The target is a bacterial histidine phosphatase family protein.

Target sequence: MRIVLLRHGKPDVPELGRLRASELRHWIKLYNSAGLKRSQRPSDKAVEIAVGCNAVVCSDLPRSIESAEMLGVEVVDFEASIFREMELPSANWPSPKLPLNVWAVLFRVLWFLGYSSNGESLREARLRALSGASRLEVIAEKHGSVILIGHGFLNRSIAKALLKSGWAGPLDPGKNHWGFGVYERSTAR

Starting minibinder: MSKKEEQDQFLEKLFKILKDFLGLDEEEKEDYDEVFEMIKKEFKNDEEVFEKAYKFLKKIFKSKAYKDFLYYILFNPKFYDDYIF

Modelled complex:
């Protein structure tokens, strides 16, 4: 049995200037509605591994679904919000303007430390990743192989769950757009 | 030292590391200081969150692995969408 965890391609979003903390939620909404930058293509290896899987799973976000199209997948078997990226928190602070990458790092650090007043907590995200891993295992048992065209943080947590439940594969499923990790488990018990 | 004073010291240490990692310059120092003060207030308003953060920070700061944690896994600005999406 095989599970492939692949990260979606590069989203096509406008270049970000400086923004206030309170504006971050708006930019996240734009990012979540964005499609892919079509000029940034998957490798031949990524295409080959995706087409070779018997079942294809996406999140319900456009960047996941469009990545399946660009990989040459004809049918997406499952689209589900359970496979969305781990939420980044936001705040309505009166703040100066800072670059988006600064806000992204700061809020992700805060989220890892437990700040989630307006969104999904680290604990909730870990439980969702466990549920996602279990669902992929069921699909892999039924179909022999499955690819999740998913998201960086959630894929990493799913990978940890798979390794703990006896799958063999890399600790890190890959950070780059179109990056992937392959997880295998014997069908014989 | 009071629990509040101890917590402030750990937050200040974290913010110093973040400032160094992000490459903050002198011209933006006041903006970053203002943001870090807002973050300190947010942590103090949720005592359970702060206790978890305090325990985690103590482990990270005692470990030689904190550079790998900061640089490669959590705090690599080149791949900021790895931290958002």
């Amino acid at each position: 049995m095989r599970i492939v965890l692949l990260r979606h391609g590069k989203p096509d979003v406008p270049e970000l200037g400086r923004l206030r903390a309170s504006e971050l939620r708006h930019w996240i909404k734009l990012y979540n509605s964005a499609g892919l930058k079509r000029s940034q293509r998957p490798s031949d290896k990524a295409v080959e591994i995706a087409v070779g899987c018997n079942a294809v799973v996406c999140s319900d976000l456009p960047r996941s679904i469009e990545s399946a199209e660009m990989l040459g997948v004809e049918v997406v078997d499952f689209e589900a919000s359970i496979f969305r990226e781990m939420e980044l928190p936001s705040a309505n602070w009166p703040s100066p303007k800072l670059p988006l990458n600064v806000w992204a790092v700061l809020f992700r650090v805060l989220w890892f430390l437990g700040y989630s007043s307006n969104g999904e907590s680290l604990r909730e995200a870990r439980l969702r990743a466990l549920s996602g891993a279990s669902r992929l295992e069921v699909i892999a048992e039924k179909h022999g192989s499955v690819i999740l065209i998913g998201h960086g943080f959630l894929n990493r947590s799913i990978a940890k769950a798979l390794l703990k439940s006896g799958w063999a594969g890399p600790l890190d499923p890959g950070k780059n757009h179109w990056g992937f990790g392959v997880y295998e488990r014997s069908t014989a018990r | 030292m009071s629990k509040k004073e101890e917590q402030d010291q750990f937050l200040e240490k974290l913010f110093k590391i973040l400032k160094d990692f992000l490459g903050l310059d002198e011209e933006e120092k006041e903006d970053y200081d203002e943001v870090f003060e807002m973050i300190k207030k947010e942590f103090k308003n949720d005592e359970e969150v702060f206790e978890k953060a305090y325990k985690f920070l103590k482990k990270i700061f005692k470990s030689k692995a904190y550079k790998d944690f900061l640089y490669y896994i959590l705090f690599n600005p080149k791949f900021y969408d790895d931290y958002i999406f």

Every structure and every effect on binding described here is computed rather than measured.

Binding is modelled first for aspartate 25 to threonine, which helps. Neither side chain at this binder loop position holds a lasting contact, so any benefit is presumably indirect. The binder's Phe15 and Tyr32 now meet target Leu106, while its Phe36 leaves that residue and other contacts lapse. This variant becomes the incumbent, the design to beat.

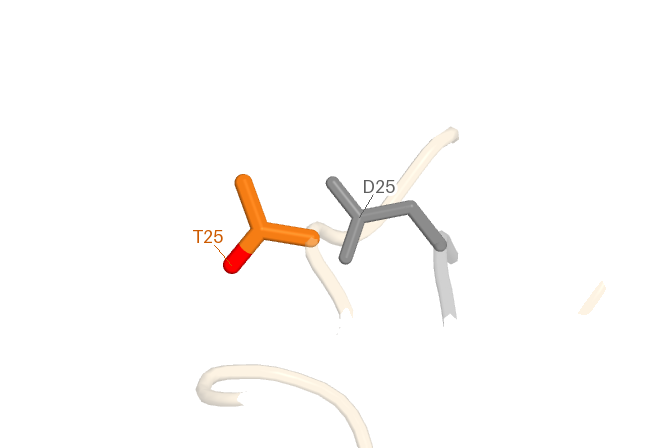
Aspartate 25 to threonine, with no target residue near enough to draw; close-ups show old side chains in gray, new ones in orange and target residues in blue. The close-ups each come from a single predicted structure, whose polar contacts are dashed; only those that persist from model to model count as bonds in the text.

Combining phenylalanine 15 to valine, valine 35 to tryptophan, isoleucine 39 to phenylalanine and tyrosine 83 to lysine is expected to impair binding severely. No reliable complex emerges. In the incumbent, the first three positions cover a hydrophobic target surface that includes Trp93, Trp103, Leu106 and Leu110. Resizing them together may spoil the fit, though no single change can be blamed.

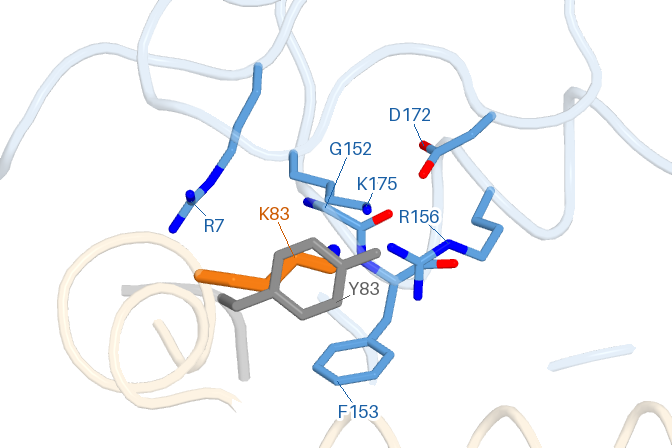
Tyrosine 83 to lysine, near target Phe153, Arg156 and Lys175.

Relative to the incumbent, tyrosine 83 to methionine gives an equivalent binder in the prediction. The tyrosine, in the binder's tail, rests against target Phe153 and Lys175, whereas methionine only grazes Arg7, Glu85 and Phe153. The aromatic ring appears dispensable, but the incumbent stays.

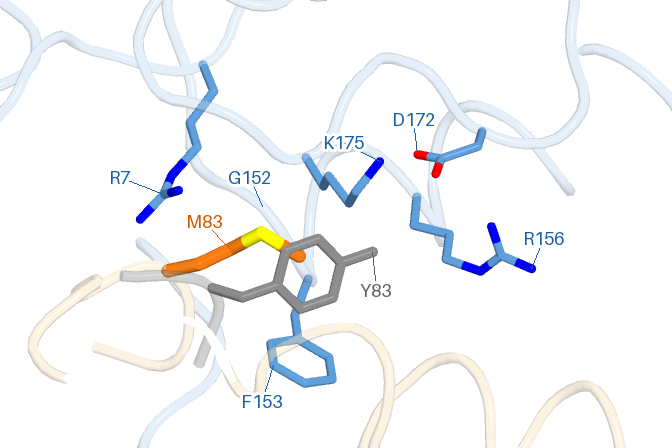
Tyrosine 83 to methionine, with target Arg7, Phe153 and Lys175.

The computed verdict on leucine 22 to lysine, glutamate 28 to isoleucine, alanine 53 to arginine and tyrosine 83 to methionine is greatly reduced binding, with no trustworthy placement on the target. Methionine was tolerated alone, so suspicion falls on the others. They put positive charges where the binder met target Val102, Val105 and Leu113, and remove an acid beside target Arg18.

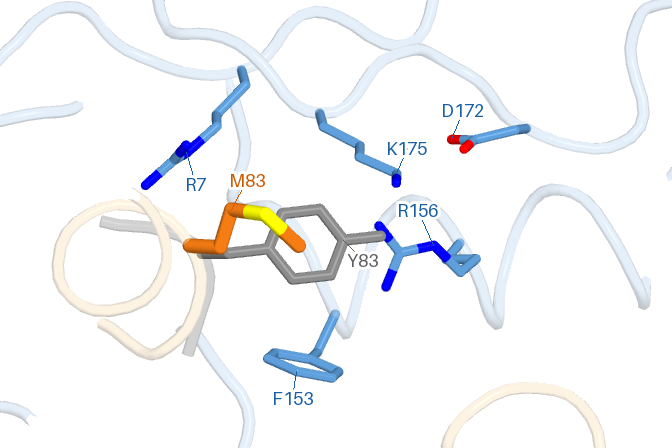
Tyrosine 83 to methionine, shown among target Phe153, Arg156 and Lys175.

Modelling glutamate 27 to tryptophan suggests much poorer binding. The glutamate, on the binder's second helix, forms a salt bridge with target Arg18. Tryptophan cannot replace that charge pairing and adds considerable bulk. Either could matter, but the docking is too uncertain to say which, and the change is dropped.

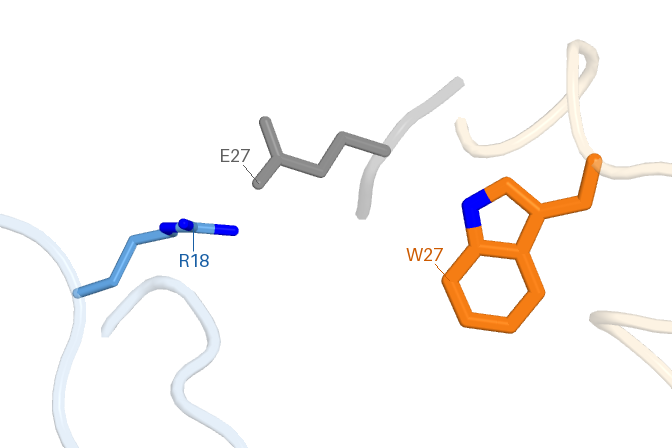
Glutamate 27 to tryptophan, overlaid on the earlier pose beside target Arg18.

Binding is next evaluated for leucine 18 to arginine, which is predicted to hurt badly. Leu18, on the binder's first helix, lies against target Val109. The variant finds no convincing binding mode, plausibly because a long, charged side chain is costly to bury in a nonpolar site. The leucine stays.

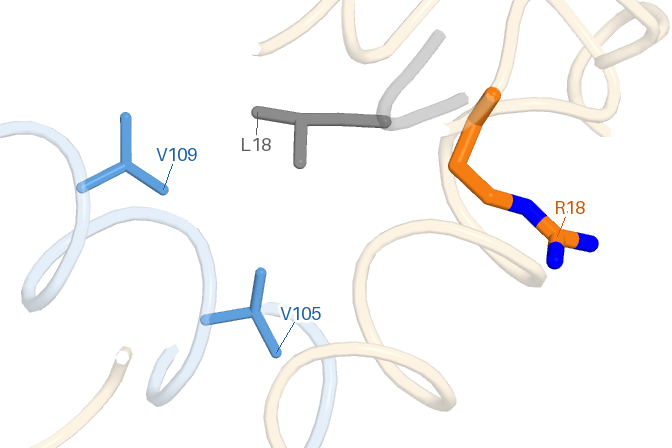
Leucine 18 to arginine, overlaid on the earlier pose near target Val105 and Val109.

Changing tyrosine 83 to glycine is predicted to improve binding substantially. Glycine gives up the ring's contacts and only brushes target Arg7, Glu85 and Phe153. Elsewhere, the binder's Phe15, Phe56 and Tyr72 gain contact with target Val109, Leu113 and Phe112, respectively. Since methionine brought no benefit, shedding the side chain altogether, or freeing the backbone, may be what lets the binder settle. This is the new incumbent.

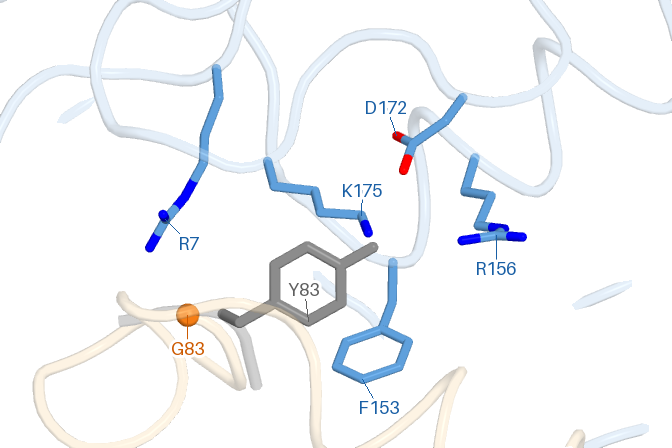
Tyrosine 83 to glycine, with target Arg7, Phe153 and Lys175.

Against this incumbent, asparagine 76 to serine makes a poorer binder in the model. The loop asparagine lies along target Lys175 and hydrogen bonds to its backbone. Serine instead bonds to the backbone of target Ala104 and sits against Arg108 and Phe153. The binder's Tyr80 also loses target Asn101, and its Asp82 loses target Tyr31, hinting that the tail shifts unfavorably. The variant is set aside.

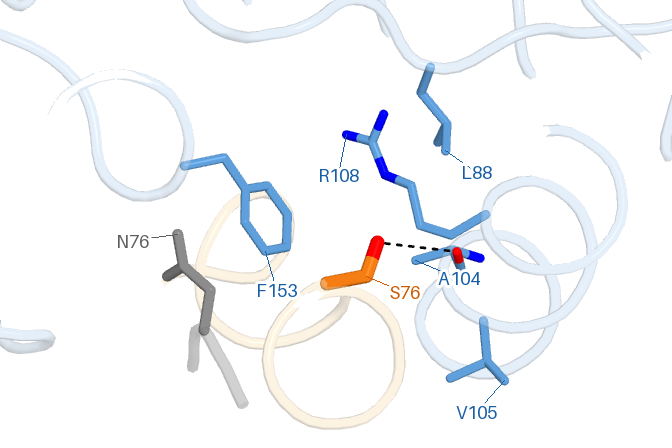
Asparagine 76 to serine, with target Ala104, Arg108 and Phe153 and the old binder overlaid on the new pose.

The predicted verdict on isoleucine 84 to valine is sharply reduced binding. Ile84 nestles among target Leu88, Ala104, Arg108 and Phe153, with a backbone hydrogen bond to Arg108. Valine, one carbon smaller, keeps only Phe153. Distant contacts with target Val109 and Tyr115 also go, despite a new salt bridge from binder Asp68 to target Arg156. With the rest of the tail as it stands, isoleucine seems to serve as an anchor, and it is kept.

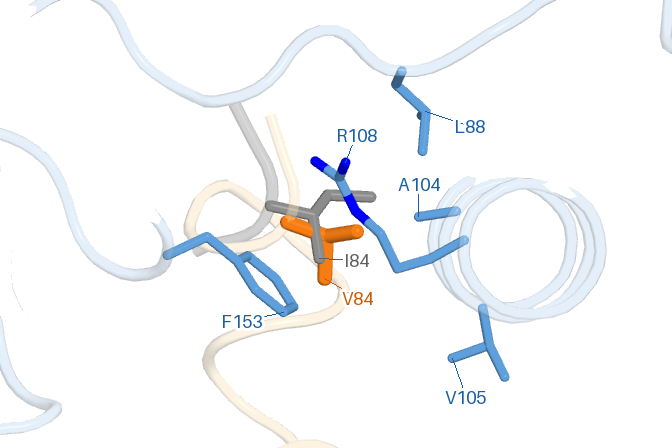
Isoleucine 84 to valine, among target Leu88, Ala104, Arg108 and Phe153.

Evaluating leucine 74 to asparagine suggests far poorer binding in the model. The loop leucine covers target Val105, while the polar asparagine keeps no stable partner. Binder contacts with target Val109, Leu113 and Tyr115 slip too, and new ones with Pro94 and Arg156 apparently do not compensate. The position seems to need a hydrophobic side chain, and the incumbent holds.

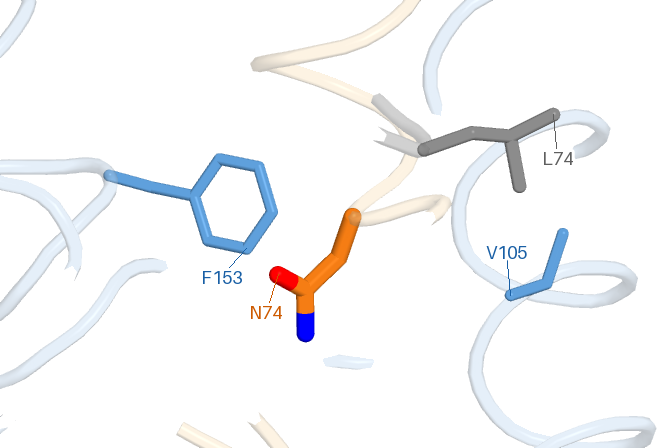
Leucine 74 to asparagine, near target Val105 and Phe153.

Binding is computed for valine 49 to leucine, asparagine 76 to serine, aspartate 81 to tyrosine and isoleucine 84 to valine, which together help. On the binder's third helix, Val49 hardly reached target Gly114, but the longer leucine contacts both Gly114 and Tyr115. Tyr81 meets target Asn101, where the aspartate had no partner. Ser76 lacks a lasting contact and Val84 only skims the target, while binder Phe75 gains target Arg156.

The serine and valine each scored as harmful alone, so the other changes may outweigh them or alter what the tail needs. Neither Leu49 nor Tyr81 can be credited separately. All four changes pass into the new incumbent.

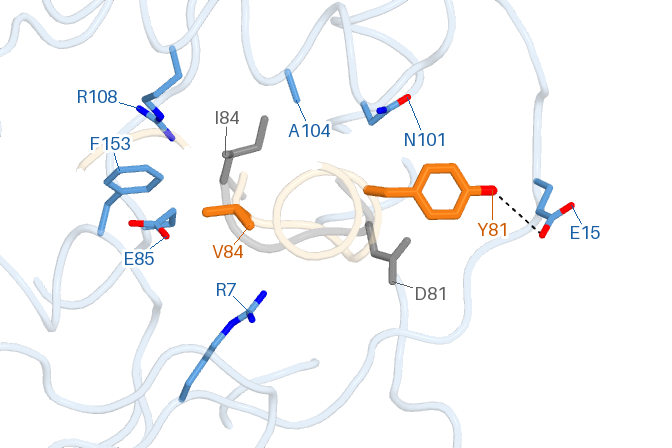
Isoleucine 84 to valine and aspartate 81 to tyrosine, with target Asn101, Ala104, Arg108 and Phe153.

Changing valine 84 to threonine is expected to make no difference to binding. Threonine has a similar shape but carries a hydroxyl, and it recovers contact with target Ala104 and the backbone hydrogen bond to Arg108. These gains bring no clear advantage, suggesting that the binder now depends little on this position. Valine remains.

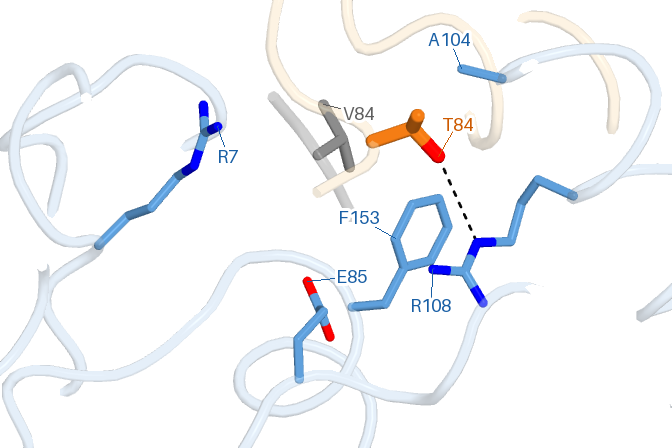
Valine 84 to threonine, with target Ala104, Arg108 and Phe153.

Compared with the incumbent, glutamate 42 to glutamine yields a binder of about equal predicted strength. Glu42, on the second helix, leans on target Tyr115. Glutamine preserves that and adds both packing and a hydrogen bond with target Trp93. The charge seems unnecessary, and the new bond may merely replace one with water. The change is not adopted.

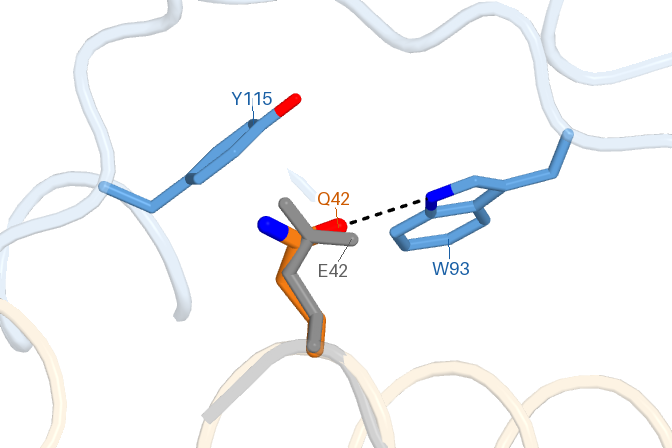
Glutamate 42 to glutamine, beside target Trp93 and Tyr115.

For isoleucine 39 to methionine, isoleucine 73 to tyrosine, phenylalanine 75 to arginine and aspartate 82 to tyrosine, the computed verdict is much reduced binding, without a credible bound structure. The two isoleucines covered target Trp93, Leu110, Val109 and Phe112. Arginine replaces a ring lying against the positively charged target Arg156 and Lys175, and Tyr82 cannot keep the aspartate's salt bridge to target Lys10. Any of these could contribute, and none is retained.

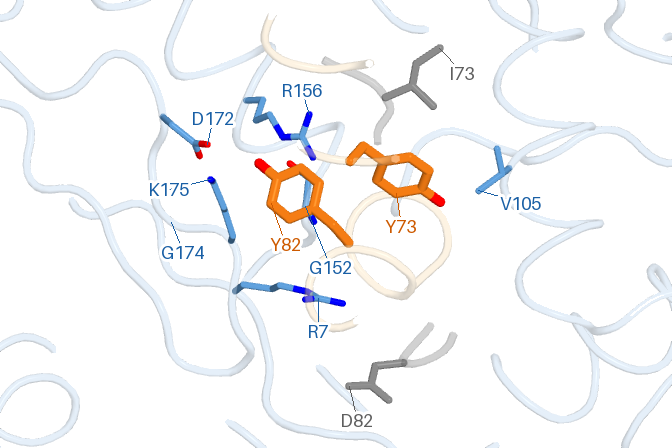
Aspartate 82 to tyrosine and isoleucine 73 to tyrosine, overlaid on the earlier pose near target Arg7, Val105, Arg156 and Lys175.

Modelling glutamate 27 to glutamine, valine 35 to phenylalanine, methionine 38 to glutamine and phenylalanine 75 to proline suggests far weaker binding. Phe35 keeps target Trp103 but trades Pro96 and Leu98 for Trp93, Ser95 and Phe107. Gln38 loses target Ser95, and Gln27 loses an already faint contact with target Arg18. Pro75 abandons target Arg156 and Lys175 and merely brushes Val105. The second helix and the loop may both fit less well, and the incumbent stands.

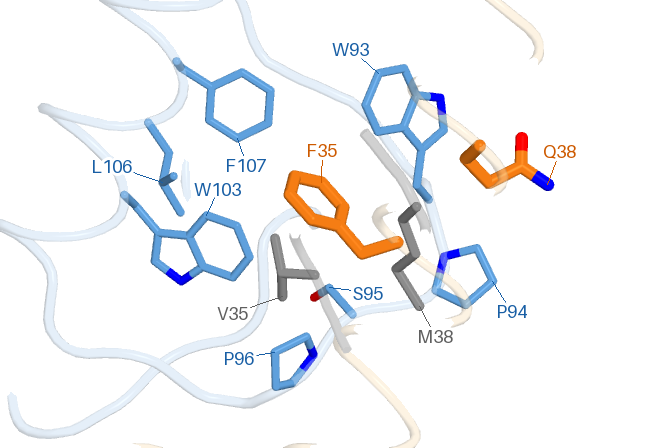
Valine 35 to phenylalanine and methionine 38 to glutamine, with target Trp93, Ser95, Pro96 and Trp103.

Binding is assessed for phenylalanine 15 to leucine, isoleucine 73 to leucine, phenylalanine 75 to asparagine and tyrosine 80 to glutamate, which together are predicted to hurt greatly. Leu15 no longer reaches target Leu106 or Val109, and Leu73 keeps Val109 but loses Arg108 and Phe112. Asn75 has no lasting partner, and Glu80 exchanges contact with target Val105 for a hydrogen bond to His177. The combined loss of nonpolar coverage is a likely cause, and these changes are discarded.

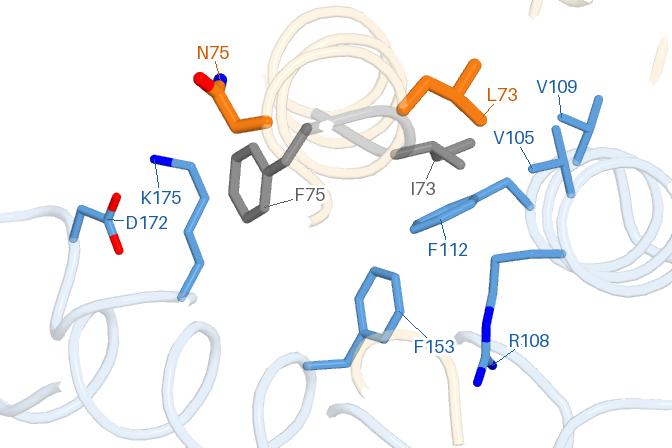
Isoleucine 73 to leucine and phenylalanine 75 to asparagine, with target Arg108, Val109, Phe112 and Lys175.

The best design overall carries Thr25, Leu49, Ser76, Tyr81, Gly83 and Val84. It is predicted to bind far better than the starting design, with a confidently modelled interface.

Final sequence: MSKKEEQDQFLEKLFKILKDFLGLTEEEKEDYDEVFEMIKKEFKNDEELFEKAYKFLKKIFKSKAYKDFLYYILFSPKFYYDGVF

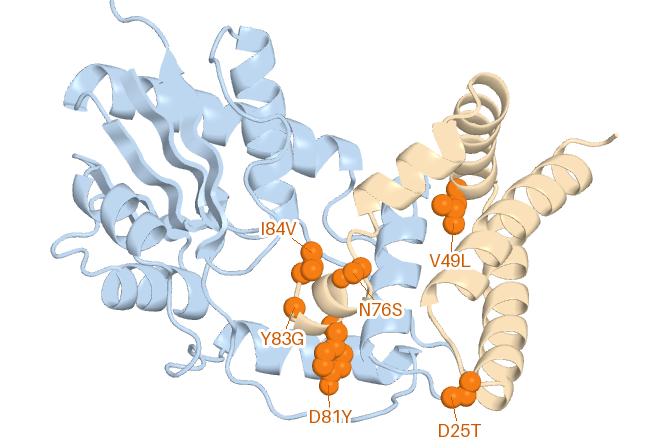
The final complex, with the target in pale blue, the binder in pale orange and side chains that differ from the start as orange spheres.

The predictions favor a binder that covers the target's hydrophobic helical face, from Val102 to Leu113, with nonpolar side chains. Binder Phe15, Leu22, Tyr32, Phe43, Phe69, Ile73 and Leu74 provide much of that cover. Val35 and Ile39 extend it toward target Pro96 and Trp93, and Leu49 reaches Tyr115. Aromatic rings at binder positions 72 and 75 lie against target Arg156, while Phe85 sits by target Trp27, Ile28 and Tyr31. At the edges, acidic binder residues suit the target's basic ones, with Asp31 pairing with Arg18 and Asp82 with Lys10.

In the binder's tail, the models prefer glycine at 83, while the needs of 76 and 84 appear to depend on the surrounding sequence. They disfavor a charge at 18, a polar side chain at 74 and tryptophan in place of Glu27. Larger residues at 35 and replacements of Phe15 or Phe75 also warrant caution, though these were tested only in combinations. An added hydrogen bond does not by itself predict tighter binding, so the hydrophobic fit is the first thing to preserve.